Researcher: An aromatic residue stands out at this site, a phenylalanine on a strand with aspartates just beyond it. It belongs to a DUF2442 domain-containing protein from Chitinophagaceae, possibly one domain of the full protein, and the binder is an antibody Fv.

Target: MNSVKEIKNKNQAINWVKDLSFNQLPKIENVAFIKDEIAFILNDGRVIYIPISWSKKLLKATISQRQNFKNNGIHVFWDDIDEIIGVKNILFGKELFL

Starting Fv: VH: QVQLTESGPGLVAPSQSLSITCTVSGFSISKNDMHWVRQPPGKGLEWLVVILPKGETDYNSALKSRLSISKDNSKSQVFLKMNSLQTDDTAMYYCARMYVRDYWGQGTTLTVSS VL: DIELTQSPATLSVTPGDSVSLSCRASQSVDLFLHWYQQKSHESPRLLIKYGTVQSSGIPSRFSGSGSGTDFTLSINSVETEDFGMYFCQQSYKYPLTFGGGTKLEIK

Backbone model:
């Protein structure tokens, strides 16, 4: 899914998430790939691990492609493989990757 | 290679309707927001409408009574319709994907003239 | 609707000059502000997304700054291929809106 707006059309249970302002959420400080997972280091002191398999594009990517990203604190962009992961995806789950 | 191609009538009389088609290859419209944007000659860009992967839509406030968007995922086509055309609807009409990596068609010119 | 005001309307420069283009939003758009370039007879091209992030393939001389209501596109050492129109666009809230544009032209 290549749209950061995709979460607005999910079921009623995630409508509350869509209304959160990004300035109310922690920011992504860094990203690391560890074994089968992606570690997102947040500025509130947490590290959140997501299985790489949640993103078919990152799963298929080479090591070099995975490391070639840009981070603005709200989203991590992998332009070369056409993937984006936002802080709401990280915090609120897999359904937002599809 | 990604390609977006707009196809439309070119010249239309006032009060008639516009129907234009965007044909997409190189990515799936079932997984991407698709937008229409227009540009009158010598003027700026005006966002018209979006259709989301699952079919939800949002429209330019001033034009929404005259606009509709739909798509056919199996044909990889996005359709724009606009009713009650006037001469100030003369513009280049683009279909686009706008985020992560943007892709734009070359545009199709609509001239509304008697 | 969120109105985006671009200034100046026209900017006349010599290649090699460094310039800044302004976009001001009528209400906060957080970081959801993007910059497009449009050369004569071409489709728009995304330069900067989310305020500061260069799109793939964009030269490093293009950079973006700002958040909230005040945004700047900077071009360090303008090249001849940079002349054309520059538009800001917000994706914070539907309907999406573009600024009126800044024309960058040769002096």
């Amino acid at each position: 899914m290549n749209s950061v707006k995709e979460i607005k059309n999910k079921n009623q249970a995630i409508n509350w998430v869509k209304d959160l302002s990004f300035n109310q959420l922690p920011k992504i400080e860094n990203v690391a790939f560890i074994k089968d997972e992606i570690a997102f280091i947040l500025n509130d002191g947490r590290v959140i691990y997501i299985p790489i398999s949640w993103s078919k594009k990152l799963l298929k990517a080479t090591i070099s492609q995975r490391q070639n990203f840009k981070n603005n604190g709200i989203h991590v962009f992998w332009d070369d493989i056409d993937e984006i992961i936002g802080v709401k995806n990280i915090l609120f789950g897999k359904e937002l990757f599809l | 290679q990604v390609q977006l191609t707009e196809s439309g009538p070119g010249l239309v009389a006032p009060s008639q309707s516009l129907s234009i088609t965007c044909t997409v290859s190189g990515f799936s419209i079932s997984k991407n927001d698709m937008h229409w944007v227009r540009q009158p000659p010598g003027k700026g860009l005006e966002w018209l409408v979006v259709i989301l992967p699952k079919g939800e839509t949002d429209y330019n406030s001033a034009l929404k009574s005259r606009l509709s968007i739909s798509k056919d995922n199996s044909k990889s086509q996005v359709f724009l319709k606009m009713n009650s055309l006037q001469t100030d609807d003369t513009a280049m009409y683009y279909c686009a994907r706008m985020y992560v990596r943007d892709y734009w068609g070359q545009g199709t010119t609509l001239t509304v003239s008697s | 609707d969120i109105e985006l005001t671009q200034s100046p309307a026209t900017l006349s420069v010599t290649p090699g000059d460094s310039v800044s283009l302004s976009c001001r939003a009528s209400q906060s758009v957080d970081l959801f502000l993007h910059w497009y370039q449009q050369k004569s007879h071409e489709s728009p091209r995304l330069l900067i997304k989310y305020g500061t992030v260069q799109s793939s393939g964009i030269p490093s001389r293009f950079s973006g700054s700002g958040s909230g209501t005040d945004f700047t596109l900077s071009i360090n050492s303008v090249e001849t291929e940079d002349f054309g129109m520059y538009f800001c666009q917000q994706s914070y809230k539907y309907p999406l809106t573009f600024g009126g544009g800044t024309k960058l032209e040769i002096k």

Modeller: That is the target's F77, followed by D79, D80, D82 and E83. Numbering is sequential along each chain. Antibody residues are marked heavy or light, and unmarked ones are the target's. All structures and effects here are computed predictions, unconfirmed by experiment.

Researcher: What does light S55N in CDR-L2 do?

Modeller: It gives a predicted gain and becomes the current lead. Serine and asparagine both only graze K70 and D79, so the contacts leave this unexplained.

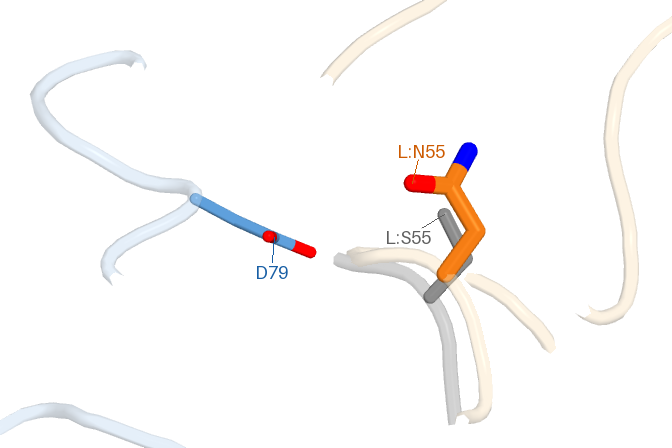
Light S55N beside D79, with the old side chain gray, the new one orange and target residues blue. Each close-up shows one of several predicted models, with close polar atoms joined by dashes; a bond that most other predictions lack is treated as absent in the text.

Researcher: And heavy Y99K in CDR-H3?

Modeller: Predicted binding is stronger, so the lysine stays. The tyrosine has no steady contact, and the lysine sits near K57, a like charge. It may suit the acidic stretch nearby, but no new contact shows that.

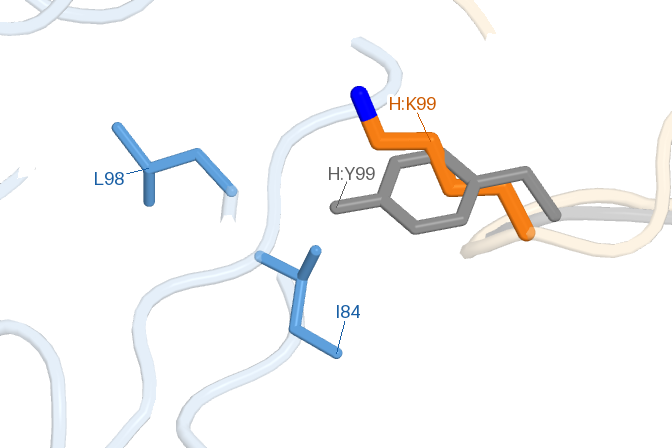
Heavy Y99K with I84 and L98.

Researcher: How about heavy K99R + heavy R101T + light F32Y + light Y50L?

Modeller: That is a large predicted loss. Heavy R99 forms a salt bridge with E83, and heavy 101 trades packing on D79 for a hydrogen bond to D82. But the pose shifts: light 32 loses H75, light 50 loses I84, and light V53 leaves K70. The new polar contacts apparently cannot compensate for the packing.

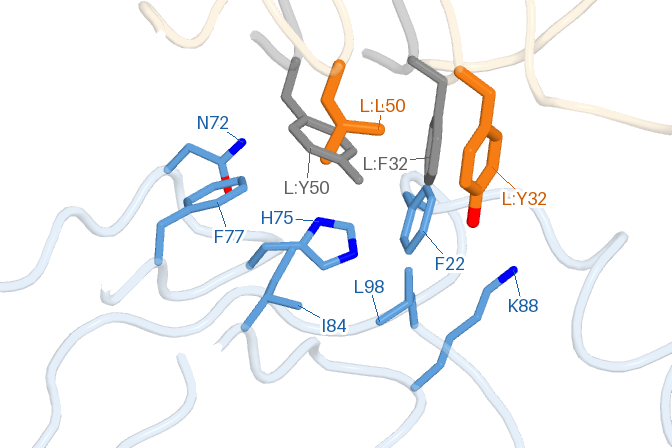
Light Y50L and light F32Y with F22, H75, F77 and I84.

Researcher: What about heavy V100T + light L31Y + light K49P?

Modeller: The predicted effect is strongly negative, with no reliable pose. In the current lead, heavy V100 rests against D79, D82, E83 and I84, and light L31 against I74. Framework residue light K49 touches F77 and pairs with D79. Proline removes that charge and may distort the backbone, though the blame cannot be assigned.

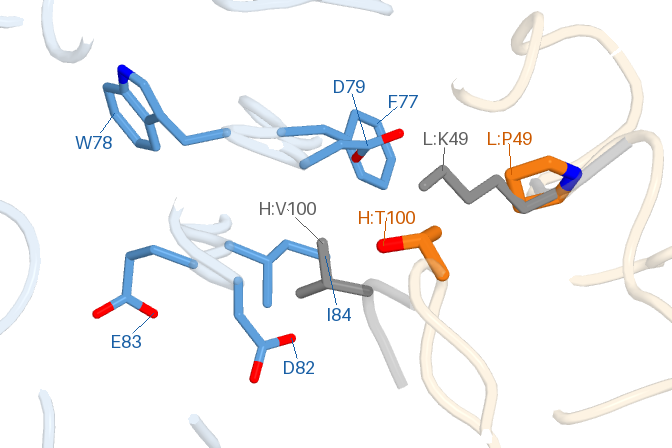
Heavy V100T and light K49P, overlaid on the lead's pose, with F77, D79, D82 and I84.

Researcher: Take heavy K31E + heavy D33N + light D30Y.

Modeller: This variant is predicted to bind more tightly and becomes the current lead. In CDR-H1, heavy E31 removes a like charge near K56, though neither it nor heavy N33 makes steady contact. In CDR-L1, light D30 packs against F22 and hydrogen-bonds to its backbone; the tyrosine instead bonds to S21 and covers S21, F22 and N23. Light Y92 also reaches F22. Less repulsion and broader packing could both contribute.

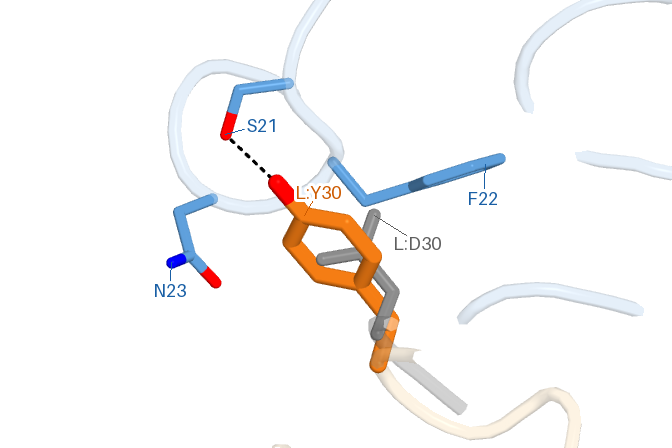
Light D30Y with S21, F22 and N23.

Researcher: What happens with heavy R101K + light F32G + light N55R?

Modeller: Predicted binding is much weaker. Glycine gives up the ring's contacts with F22, I74 and H75, a plausible cause. Heavy K101 holds D82 but drops the arginine's hydrogen bonds to the D79 and D80 backbone, and light R55 finds no steady partner. Salt bridges gained at K56 and E83 do not rescue it.

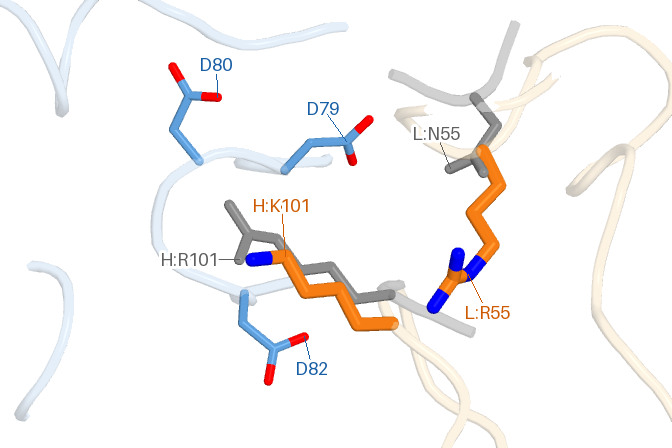
Heavy R101K and light N55R with D79, D80 and D82.

Researcher: And heavy K54W + heavy V100H + heavy R101N + light Y92I?

Modeller: The combination is predicted to be deleterious. Heavy W54 reaches L98, and heavy H100 and heavy N101 both hydrogen-bond to D82. However, heavy 101 loses its charge and its hold on D80, light I92 leaves F22, and light Y30 leaves S21. Those losses may outweigh the additions.

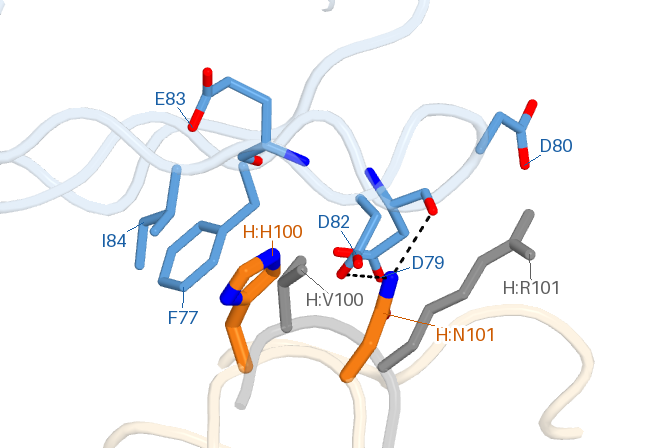
Heavy V100H and heavy R101N with F77, D79, D80, D82 and E83.

Researcher: What does heavy V100R do alone?

Modeller: It brings a predicted loss. Arginine forms a salt bridge with E83, but gives up valine's packing on F77 and D79 and approaches the positive K57. A compact nonpolar side chain seems to fit better.

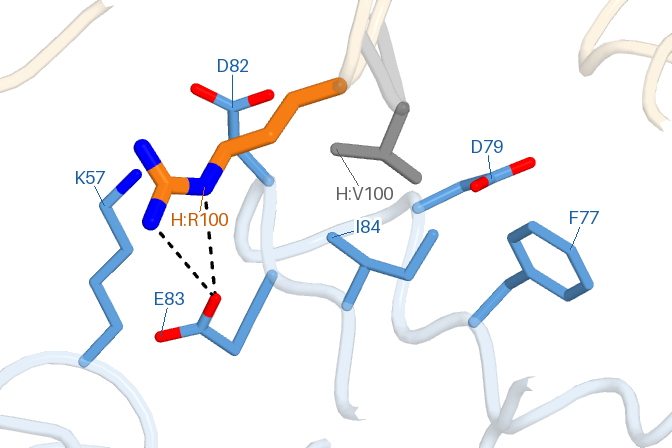
Heavy V100R with K57, F77, D79, D82 and E83.

Researcher: And heavy R101H alone?

Modeller: It is predicted to bind far more weakly, and its placement becomes uncertain. Arginine bonds to the D79 and D80 backbone and lies against D80 and D82. Histidine, shorter and mostly uncharged, probably serves that acidic patch poorly.

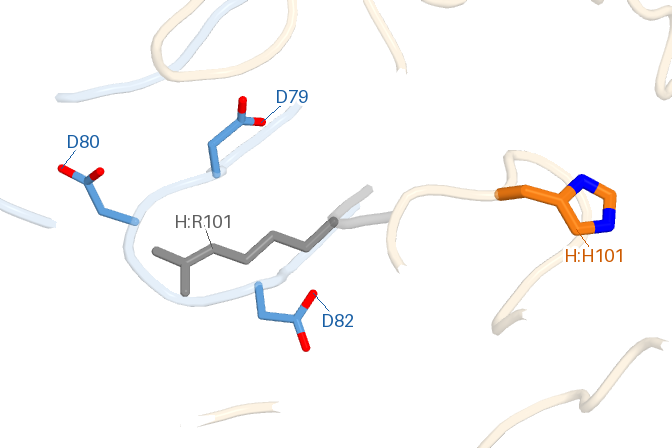
Heavy R101H, overlaid on the lead's pose, with D79, D80 and D82.

Researcher: How does heavy R97Y + heavy R101K + light Y50W + light V53F fare?

Modeller: The predicted effect is positive, making this the current lead. Heavy Y97 replaces a salt bridge to D82 with a hydrogen bond and packing. Heavy K101 keeps the charge and bonds to D79 and D82, so lysine is tolerated in this setting. Light W50 still covers H75, F77 and I84, although a hydrogen bond to N72 goes, and light F53 sets a larger surface against K70, N72 and F77. Salt bridges also form from heavy E31 to K56 and heavy K99 to E83. No substitution can be credited separately.

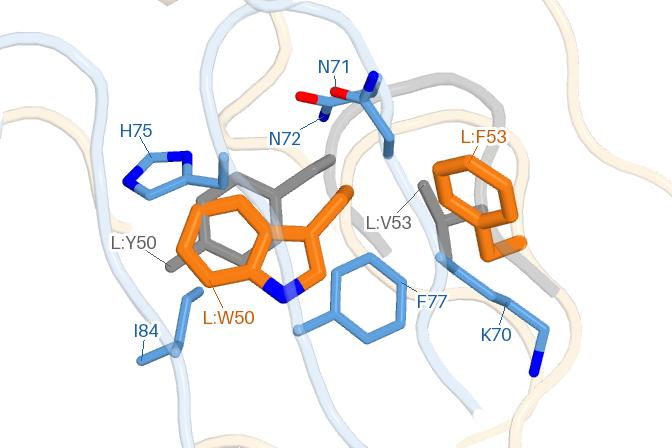
Light Y50W and light V53F with K70, N72, H75, F77 and I84.

Researcher: What of heavy Y97N + heavy V100N + heavy K101Y + light W50A?

Modeller: The predicted loss is large, and no dependable pose emerges. All these positions contact F77 or D82 in the current lead. Removing rings, a nonpolar contact and a positive charge together probably dismantles the core.

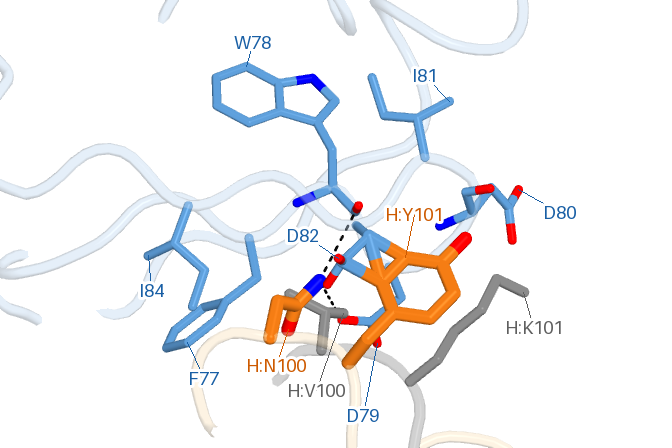
Heavy V100N and heavy K101Y, overlaid on the lead's pose, with F77, D79, D82 and I84.

Researcher: Does heavy E56Q in CDR-H2 matter?

Modeller: It is predicted to be neutral and is not kept. Neither side chain touches the target steadily.

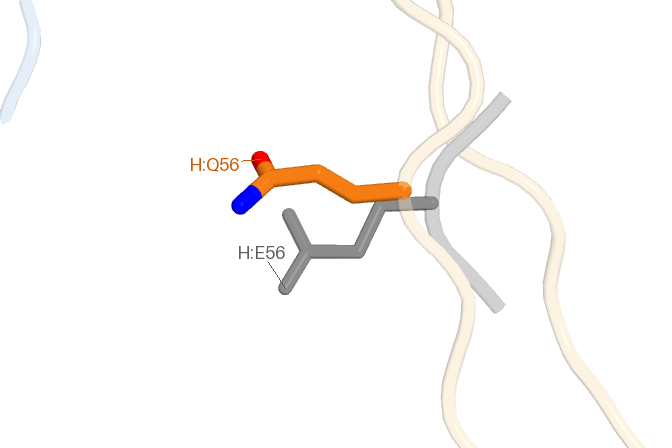
Heavy E56Q, with no target residue close enough to draw.

Researcher: And heavy V100A + light L31R + light S56W + light Y92F?

Modeller: This is predicted to be strongly deleterious. Alanine keeps D82 and I84 but no longer reaches F77, D79 or E83, the clearest structural cost. Light 31 still touches N72 and light 92 still touches F22, while light W56 loses serine's faint contact with D79. Any of them may contribute.

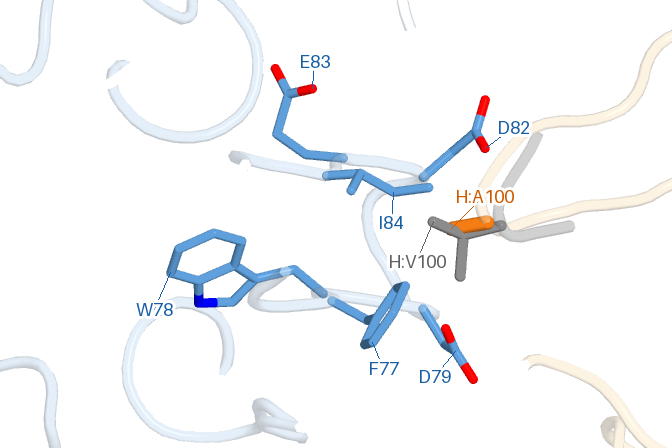
Heavy V100A with F77, D79, D82, E83 and I84.

Researcher: What about heavy E31D?

Modeller: Predicted binding is about the same, and glutamate stays. The shorter aspartate hardly reaches K56, suggesting that this salt bridge adds little.

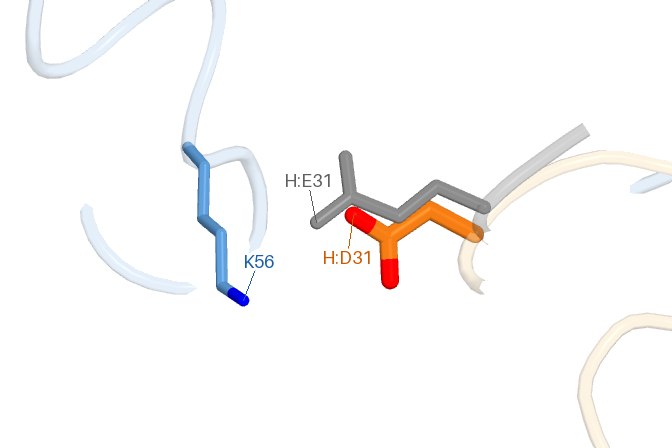
Heavy E31D with K56.

Researcher: And heavy L52G + light W50Y + light T52P?

Modeller: The predicted effect is negligible, so the current lead stands. Light Y50 covers H75, F77 and I84 as tryptophan does, and regains the backbone hydrogen bond to N72. Position 52 has no steady contact in either chain, before or after.

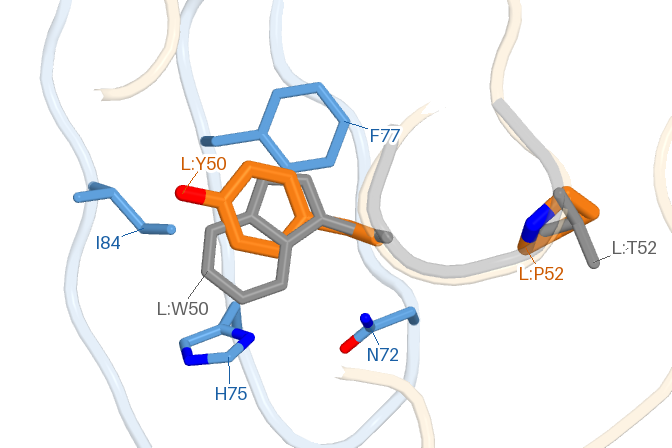
Light W50Y and light T52P with N72, H75, F77 and I84.

Researcher: Which design comes out best overall?

Modeller: The one carrying heavy K31E + D33N + R97Y + Y99K + R101K and light D30Y + Y50W + V53F + S55N. Its modelled interface is confident, and its predicted binding is much stronger than the starting Fv's.

Final Fv: VH: QVQLTESGPGLVAPSQSLSITCTVSGFSISENNMHWVRQPPGKGLEWLVVILPKGETDYNSALKSRLSISKDNSKSQVFLKMNSLQTDDTAMYYCAYMKVKDYWGQGTTLTVSS VL: DIELTQSPATLSVTPGDSVSLSCRASQSVYLFLHWYQQKSHESPRLLIKWGTFQNSGIPSRFSGSGSGTDFTLSINSVETEDFGMYFCQQSYKYPLTFGGGTKLEIK

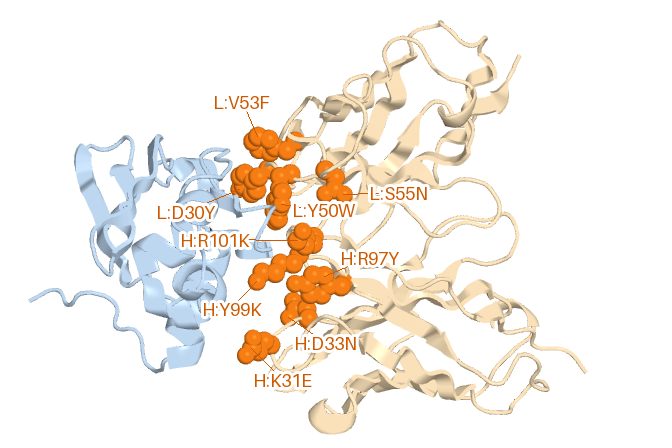
The final complex, target pale blue and binder pale orange, with side chains that differ from the start as orange spheres.

Researcher: What does this target want from a binder?

Modeller: The predictions favor aromatic packing beside positive charge. Tyrosine or tryptophan at light 50 covers H75, F77 and I84, flanked by light F53, while light Y30, F32 and Y92 surround F22. Most of that evidence comes from combined substitutions. At the acidic stretch, the predictions favor compact valine at heavy 100, arginine or lysine at heavy 101, and lysine at heavy 99, with heavy Y97 meeting D82 and light K49 pairing with D79. Either acidic residue serves at heavy 31, near K56.

They disfavor arginine at heavy 100, histidine at heavy 101, and combinations that strip the rings from light 32 or 50. Extra salt bridges do not appear to repay lost packing.